Engineer: A phenylalanine in one of the target's strands lies against aromatic rings from the starting design, a 71-residue minibinder. The target is a transthyretin-like family protein from Rhabditida, possibly just one domain of it.

Target sequence: MQLIGLVLLALLACTTAMRQQSIAVKGKLMCGLKPANNVRIKLWEEDTGPDPDDLLDSGYTDANGEFLLKGDTRELTNIDPFFKAYHDCDDGIKPGKRKIKFGIPYSYVTAGKDPKKVFDIGIMNLETVFKKEERELIVSKKRRSAHKPHYHHHDQELFEEIEDMLLD

Starting binder: GVEYIRIDNEVVIFKAEKVSQKKIMELYDLLDDIDPFINPINIGGRTGIMIFSTKEITDEDVQKVVDKLNQ

Here is the predicted structure of the unmutated complex.
Amino acid sequence: MQLIGLVLLALLACTTAMRQQSIAVKGKLMCGLKPANNVRIKLWEEDTGPDPDDLLDSGYTDANGEFLLKGDTRELTNIDPFFKAYHDCDDGIKPGKRKIKFGIPYSYVTAGKDPKKVFDIGIMNLETVFKKEERELIVSKKRRSAHKPHYHHHDQELFEEIEDMLLD
Amino acid sequence: GVEYIRIDNEVVIFKAEKVSQKKIMELYDLLDDIDPFINPINIGGRTGIMIFSTKEITDEDVQKVVDKLNQ
């Protein structure tokens, strides 16, 4: 058996050992008694080690403050899904956004591309101060899209990409 | 006392009175070892809290919360 053939077989075995895993999260965000619409939300998977975290889905809450995010990825180990929201509810005129972040229990992760369970956070009032709440000075407003407007201005496109990287 | 429902890594606890922000922060300190997330809830006019974690929430953890809420 040639060494090259053995290496290729080992690489193929590694790729077939990676597991497709999916996750979905839904809920409704309020600011006091009114819906928290247009709140930036993201569904992440955190990697151990130095690699960047994976963005699984992103969007904004709708006019009723409601959202559904779902995504999938392939990993050798169990994924660590996280939900993030960036808002200015009860924030006055302070610069940046209040950020909430929490992990989603692994029992909601589905083997395969299609989530069979949806983690429902219920109705969450963003006026509450959460212990792990942080403040983000720059929050990307871009939706993840296959088709972005092509700008000829390098700085603007690069700035938007940097914003996305800074918001994990 | 309090009424609760436990499903996997989450527990929903109902209480007749709104849980104050001070009490919620005390619960975070009480449960620091499991790194929880605590969300005040109102479902069908019933108030309470939802607690969830990527770590196991044991019967002991739940009892600590119930005892704290009854103080």

Analyst: That residue is the target's Phe102. All the structures and binding effects here are computed estimates, untested by experiment. Each step mutates the template, meaning the best binder so far.

Engineer: Is it true that D32A would leave binding unaffected?

Analyst: Yes, predicted binding is essentially unaffected. Asp32, in the binder's first helix, only grazes the target's Lys131, and alanine makes no lasting contact, so the acid seems to contribute little. The template stays.

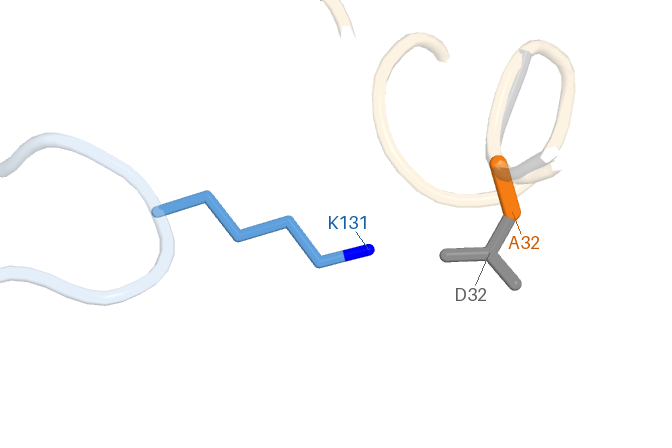
D32A near the target's Lys131, with the old side chain gray, the new one orange and target residues blue. The close-ups each come from a single predicted structure, whose polar contacts are dashed; the discussion ignores those that don't recur across predictions.

Engineer: Is Y28I predicted to improve on the template?

Analyst: No, it is a predicted step backward. Tyr28, in the same helix, rests against the target's Lys131, whereas the isoleucine variant has no reliable placement on the target. A flat ring probably supports lysine's long carbon chain better than a short, branched group does. We keep tyrosine.

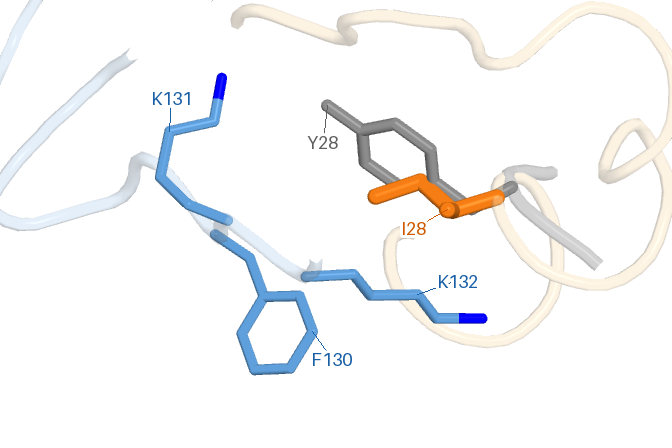
Y28I with the target's Phe130, Lys131 and Lys132.

Engineer: Does binding get worse or better with F52W?

Analyst: Better, the prediction says. Phe52, in the binder's fourth strand, lies against the target's Phe102 and Phe119. Tryptophan keeps both, reaches Ile121 and hydrogen-bonds to the backbone of Gly103, while the binder's Phe37 picks up the target's Ile100. The larger ring likely covers more hydrophobic surface, and it has an NH donor that phenylalanine lacks. F52W enters the template.

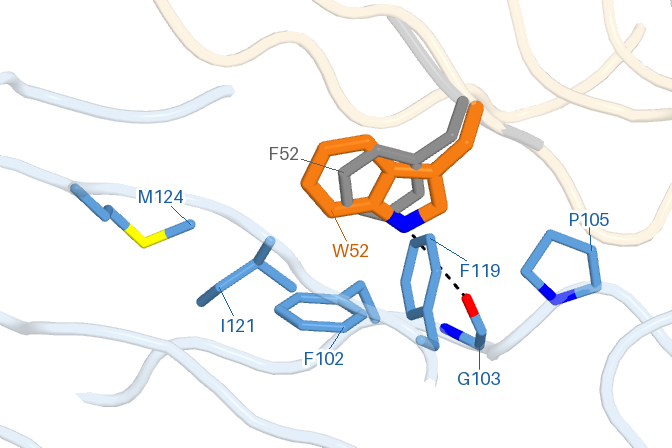
F52W among the target's Phe102, Gly103, Pro105, Phe119, Ile121 and Met124.

Engineer: So if I introduce P36D, does binding go down?

Analyst: Yes, predicted binding drops sharply. Pro36, in a binder loop, has no stable contact with the target, yet with aspartate the complex cannot be placed with confidence. Contacts don't explain this, though proline's rigidity may help position neighboring Phe37. Proline remains.

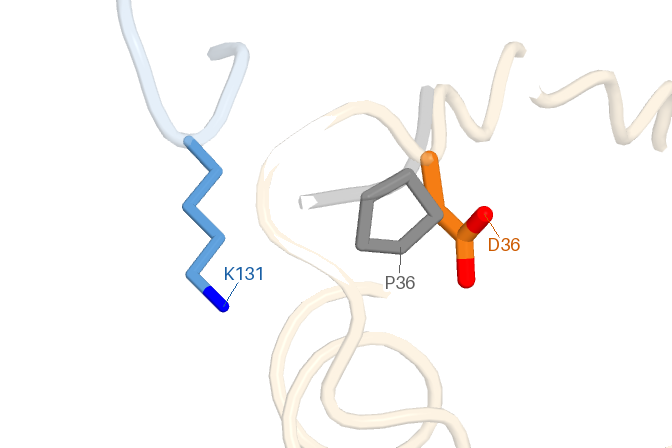
P36D near the target's Lys131.

Engineer: What is your best estimate: does Q21R strengthen, weaken or preserve binding?

Analyst: It preserves it, by this estimate. Gln21, in the binder's first helix, hydrogen-bonds to the backbone of the target's Val129. Arginine bonds to the backbone of Glu127 instead and leans on Val129, which the binder's Ile24 now touches too. It looks like an even trade between long polar side chains, and the template is unchanged.

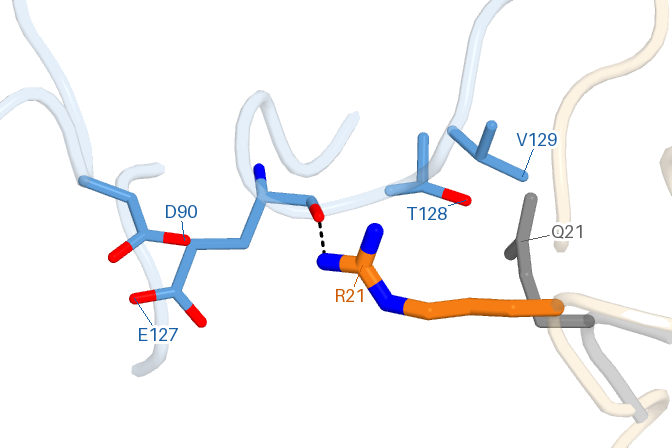
Q21R with the target's Asp90, Glu127, Thr128 and Val129.

Engineer: Does the M50F variant bind more tightly than the template?

Analyst: Yes, it is predicted to bind much more tightly. Met50, in the binder's fourth strand, only brushes the target's Phe119, Asp120 and Ile121. Phenylalanine settles against Phe119 and Ile121, the same hydrophobic patch our Trp52 uses. A broad, rigid ring probably fills that space better than a flexible chain. M50F is carried forward.

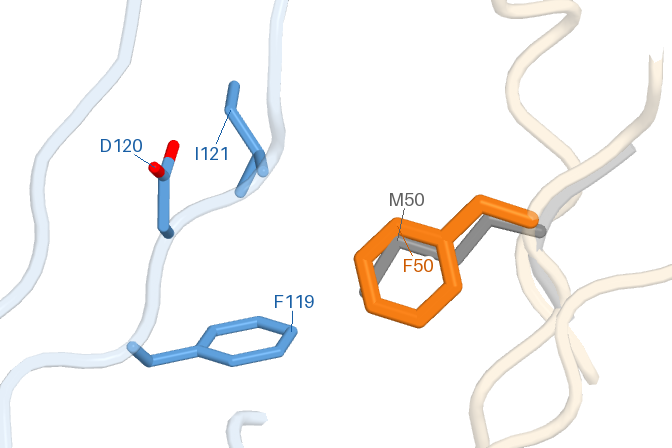
M50F beside the target's Phe119, Asp120 and Ile121.

Engineer: Would E17K leave binding as it is?

Analyst: No, binding is expected to drop. Neither residue at this binder loop position holds a contact with the target, but the binder shifts. Its Asn9 leaves the target's Pro105, and its Glu10 gives up both hydrogen bonding and packing with Tyr108 to touch Pro105. New contacts, from our Ile5 to Met165 and a salt bridge from our Asp8 to Lys117, apparently don't compensate. Why the charge reversal moves the binder is unclear. Glu17 stays.

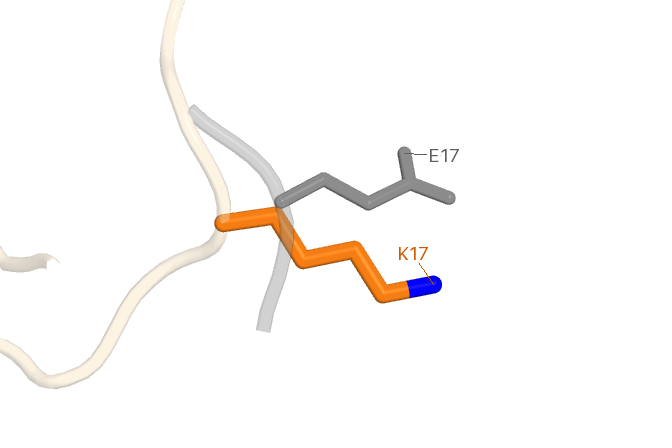
E17K, with the old binder laid onto the new pose and no target residue close enough to draw.

Engineer: Is E10I an improvement on the template?

Analyst: No, it is a large step backward in the prediction. Glu10, in the binder's second strand, lies against the target's Tyr108 and hydrogen-bonds to it. Isoleucine touches Tyr108 and Pro105 but cannot make that bond, which suggests hydrophobic contact is no substitute here. We keep glutamate.

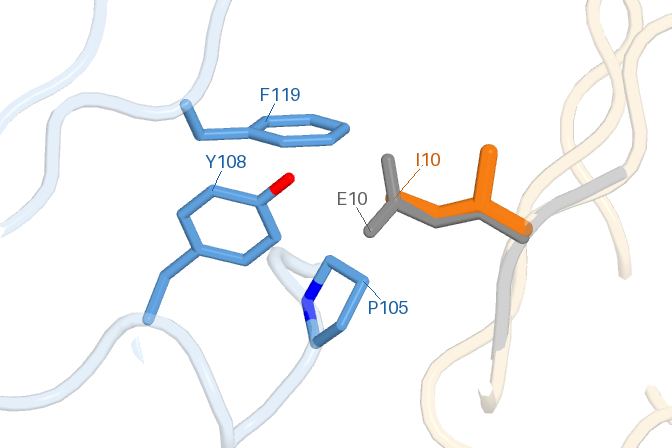
E10I with the target's Pro105, Tyr108 and Phe119.

Engineer: Is binding worse or better with F50K?

Analyst: Worse, according to the prediction. Lysine gives up the ring's packing against the target's Phe119 and Ile121 for a hydrogen bond to the backbone of Asp120. The binder's Asn39 also loses its bond to the Ile121 backbone, and Trp52 its contact with Pro105. As with methionine, a flexible chain seems to cover this patch less well than a ring, so Phe50 remains.

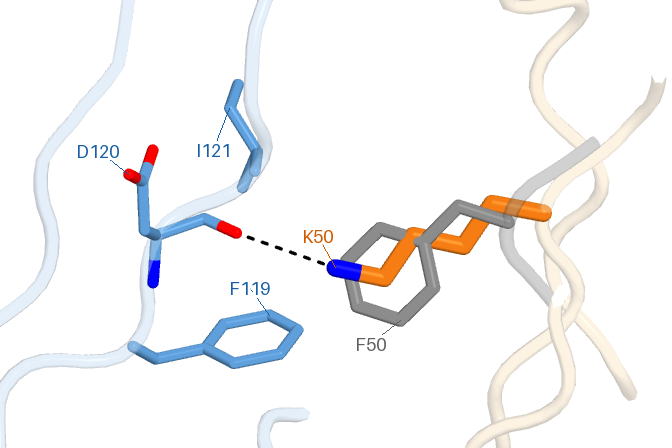
F50K beside the target's Phe119, Asp120 and Ile121.

Engineer: If I put in N42D, does binding fall?

Analyst: No, predicted binding holds steady. In the binder's third strand, neither Asn42 nor the similarly sized aspartate engages the target consistently, so the added charge presumably has little to act on. The template stays.

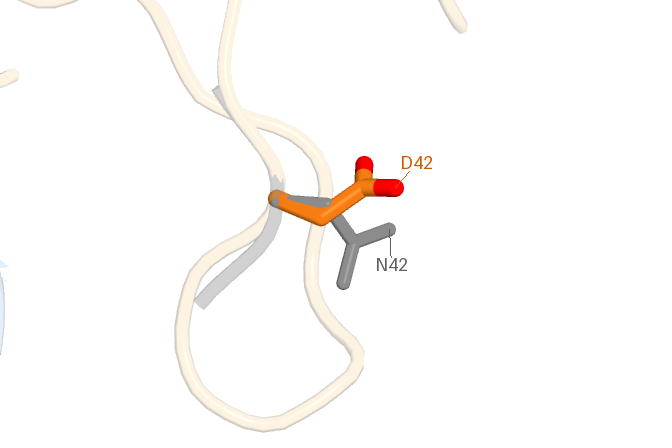
N42D, with the old binder laid onto the new pose and no target residue near enough to show.

Engineer: Would you estimate that T54S strengthens, weakens or preserves binding?

Analyst: It weakens it, by this estimate. Thr54, in a binder loop, sits against the target's Gly103, while serine only skims Gly103 and Ile104. Glycine has no side chain to meet the binder halfway, so threonine's methyl group may be what closes the gap. Threonine is retained.

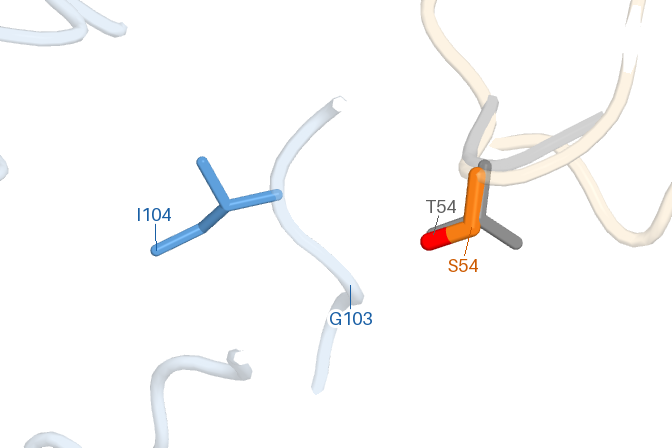
T54S next to the target's Gly103 and Ile104.

Engineer: Does Q21L give tighter binding than the template?

Analyst: No, modeled binding is far weaker. Leucine cannot reproduce glutamine's hydrogen bond to the backbone of the target's Val129, and the variant's position on the target becomes uncertain. Since arginine is tolerated and also bonds to backbone, this position appears to suit a long polar side chain. Gln21 stays.

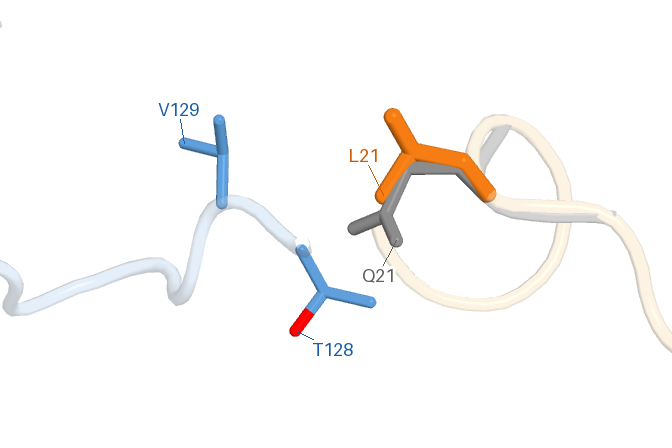
Q21L, with the variant laid onto the earlier design's pose near the target's Thr128 and Val129.

Engineer: Is binding unaffected by F37H?

Analyst: No, it is predicted to fall steeply. Phe37, in the binder's third strand, nestles among the target's Phe102, Met124 and Phe130, and with histidine no trustworthy arrangement emerges. A smaller, more polar ring is probably a poor match for such oily surroundings. We keep phenylalanine.

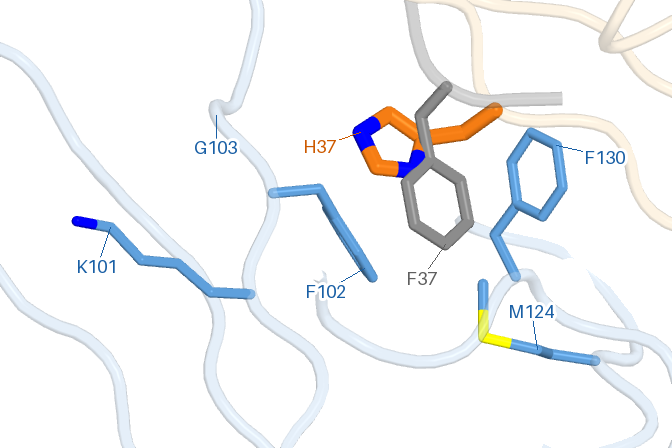
F37H among the target's Lys101, Phe102, Gly103, Met124 and Phe130.

Engineer: Does E10K come out ahead of the template?

Analyst: No, it is predicted to fall behind. Lysine touches the target's Pro105 but loses Tyr108, and the binder shifts. Our Asn9 leaves Pro105, our Phe50 leaves Phe119, and our Glu3 ends up near the like-charged Asp168, although our Ile5 gains Glu161 and Met165. Isoleucine and lysine both forfeit the hydrogen bond to Tyr108, which points to a need for an acceptor such as glutamate. Glu10 remains.

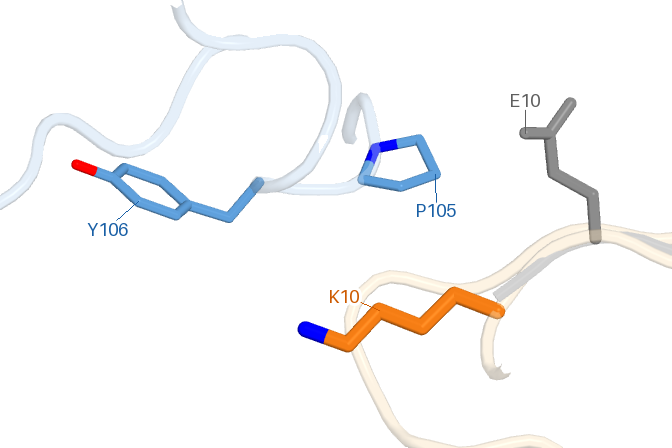
E10K, with the old binder laid onto the new pose near the target's Pro105 and Tyr106.

Engineer: Which way does binding go with D29R, worse or better?

Analyst: Most likely neither, going by the prediction. Asp29, in the binder's first helix, forms a salt bridge with the target's Lys131, and arginine finds no regular partner. The bridge seems to be worth little, perhaps because water competes for both charges. The template is unchanged.

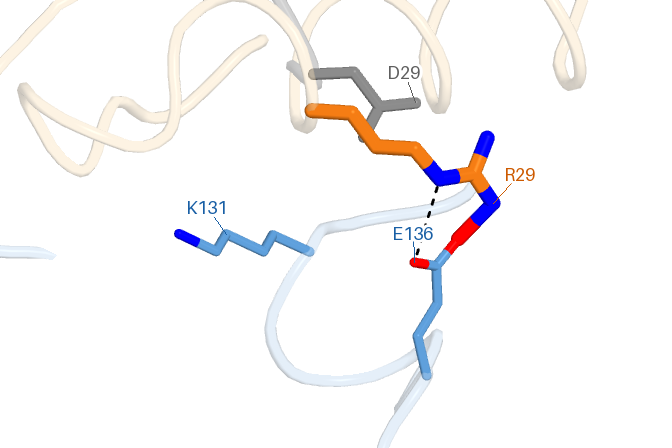
D29R with the target's Lys131 and Glu136.

Engineer: And if I introduce N9W, does binding go down?

Analyst: Yes, computed binding drops. Asn9, in a binder loop, rests on the target's Pro105, but tryptophan has no persistent contact. The binder moves, bringing its Ile5 against Met165 and its Ile43 against Phe159, without a net benefit. The bulky ring may simply not fit where asparagine does, and we keep Asn9.

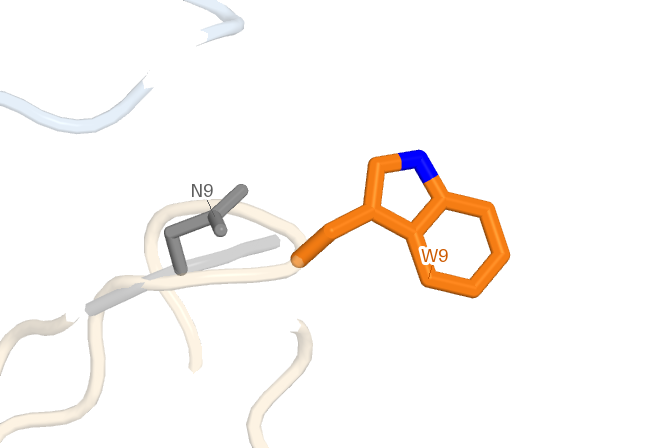
N9W, with the old binder laid onto the new pose and no target residue within drawing range.

Engineer: By your best estimate, does I5K strengthen, weaken or preserve binding?

Analyst: It strengthens it, by this estimate. Ile5, in the binder's first strand, has no steady partner in the template, and lysine just grazes the target's Met165. The gains appear elsewhere: our Val12 and Phe14 meet Ile162 in a target helix, and our Gln21 rests against Val129. That stretch of the target is rich in acids, so a positive charge may suit it, but no salt bridge appears to confirm this. I5K joins the template.

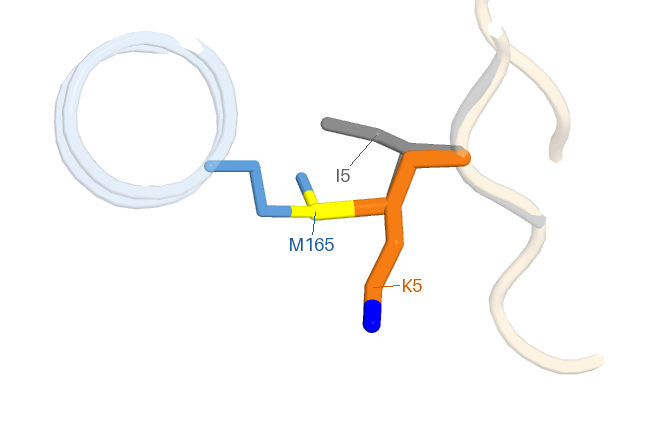
I5K, with the old binder laid onto the new pose near the target's Met165.

Engineer: Does the I41K variant bind more tightly than the template?

Analyst: No, predicted binding is much weaker. Ile41, in the binder's third strand, lightly touches the target's Ile123. Lysine brushes Ile121, Gly122 and Ile123, and the binder's Arg46 loses contact with Leu166. Such faint contacts explain little, but placing a charge in hydrophobic surroundings without a partner could be costly. Isoleucine stays.

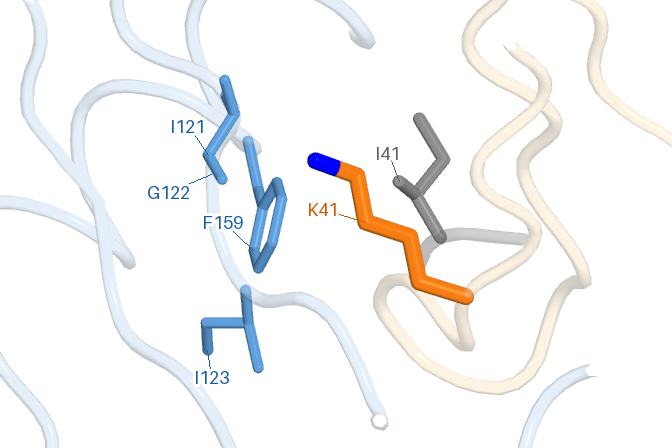
I41K with the target's Ile121, Gly122, Ile123 and Phe159.

Engineer: Where does that leave the binder?

Analyst: The best design carries F52W, M50F and I5K. It is predicted to bind far better than the starting one, with a confidently modeled interface.

Final binder: GVEYKRIDNEVVIFKAEKVSQKKIMELYDLLDDIDPFINPINIGGRTGIFIWSTKEITDEDVQKVVDKLNQ

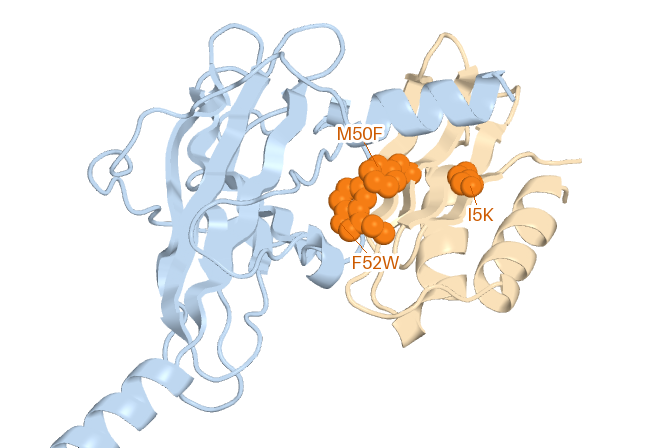
The whole final complex, with the target pale blue, the binder pale orange and the side chains that differ from the start as orange spheres.

Engineer: What does this target want from a binder?

Analyst: The predictions favor large hydrophobic rings at the center: the binder's Phe37 against the target's Phe102, Met124 and Phe130, Phe50 against Phe119 and Ile121, and Trp52 spanning Phe102, Pro105, Phe119 and Ile121 while bonding to the Gly103 backbone.

Around that core, they favor an acceptor at binder position 10 for the target's Tyr108, a ring at 28 for Lys131, a long polar side chain at 21 near Val129, threonine at 54 against Gly103 and the compact asparagine at 9 by Pro105. Lysine at 5 is favored too, apparently indirectly, with the binder's Val12, Phe14 and Ile43 meeting the target's Ile162. The substitutions tried at 29, 32 and 42 make little predicted difference.

The predictions argue against histidine at 37, lysine at 41 or 50, and purely hydrophobic replacements at 10 or 21. They also favor keeping the binder's Pro36 and Glu17, even though neither holds a steady contact with the target.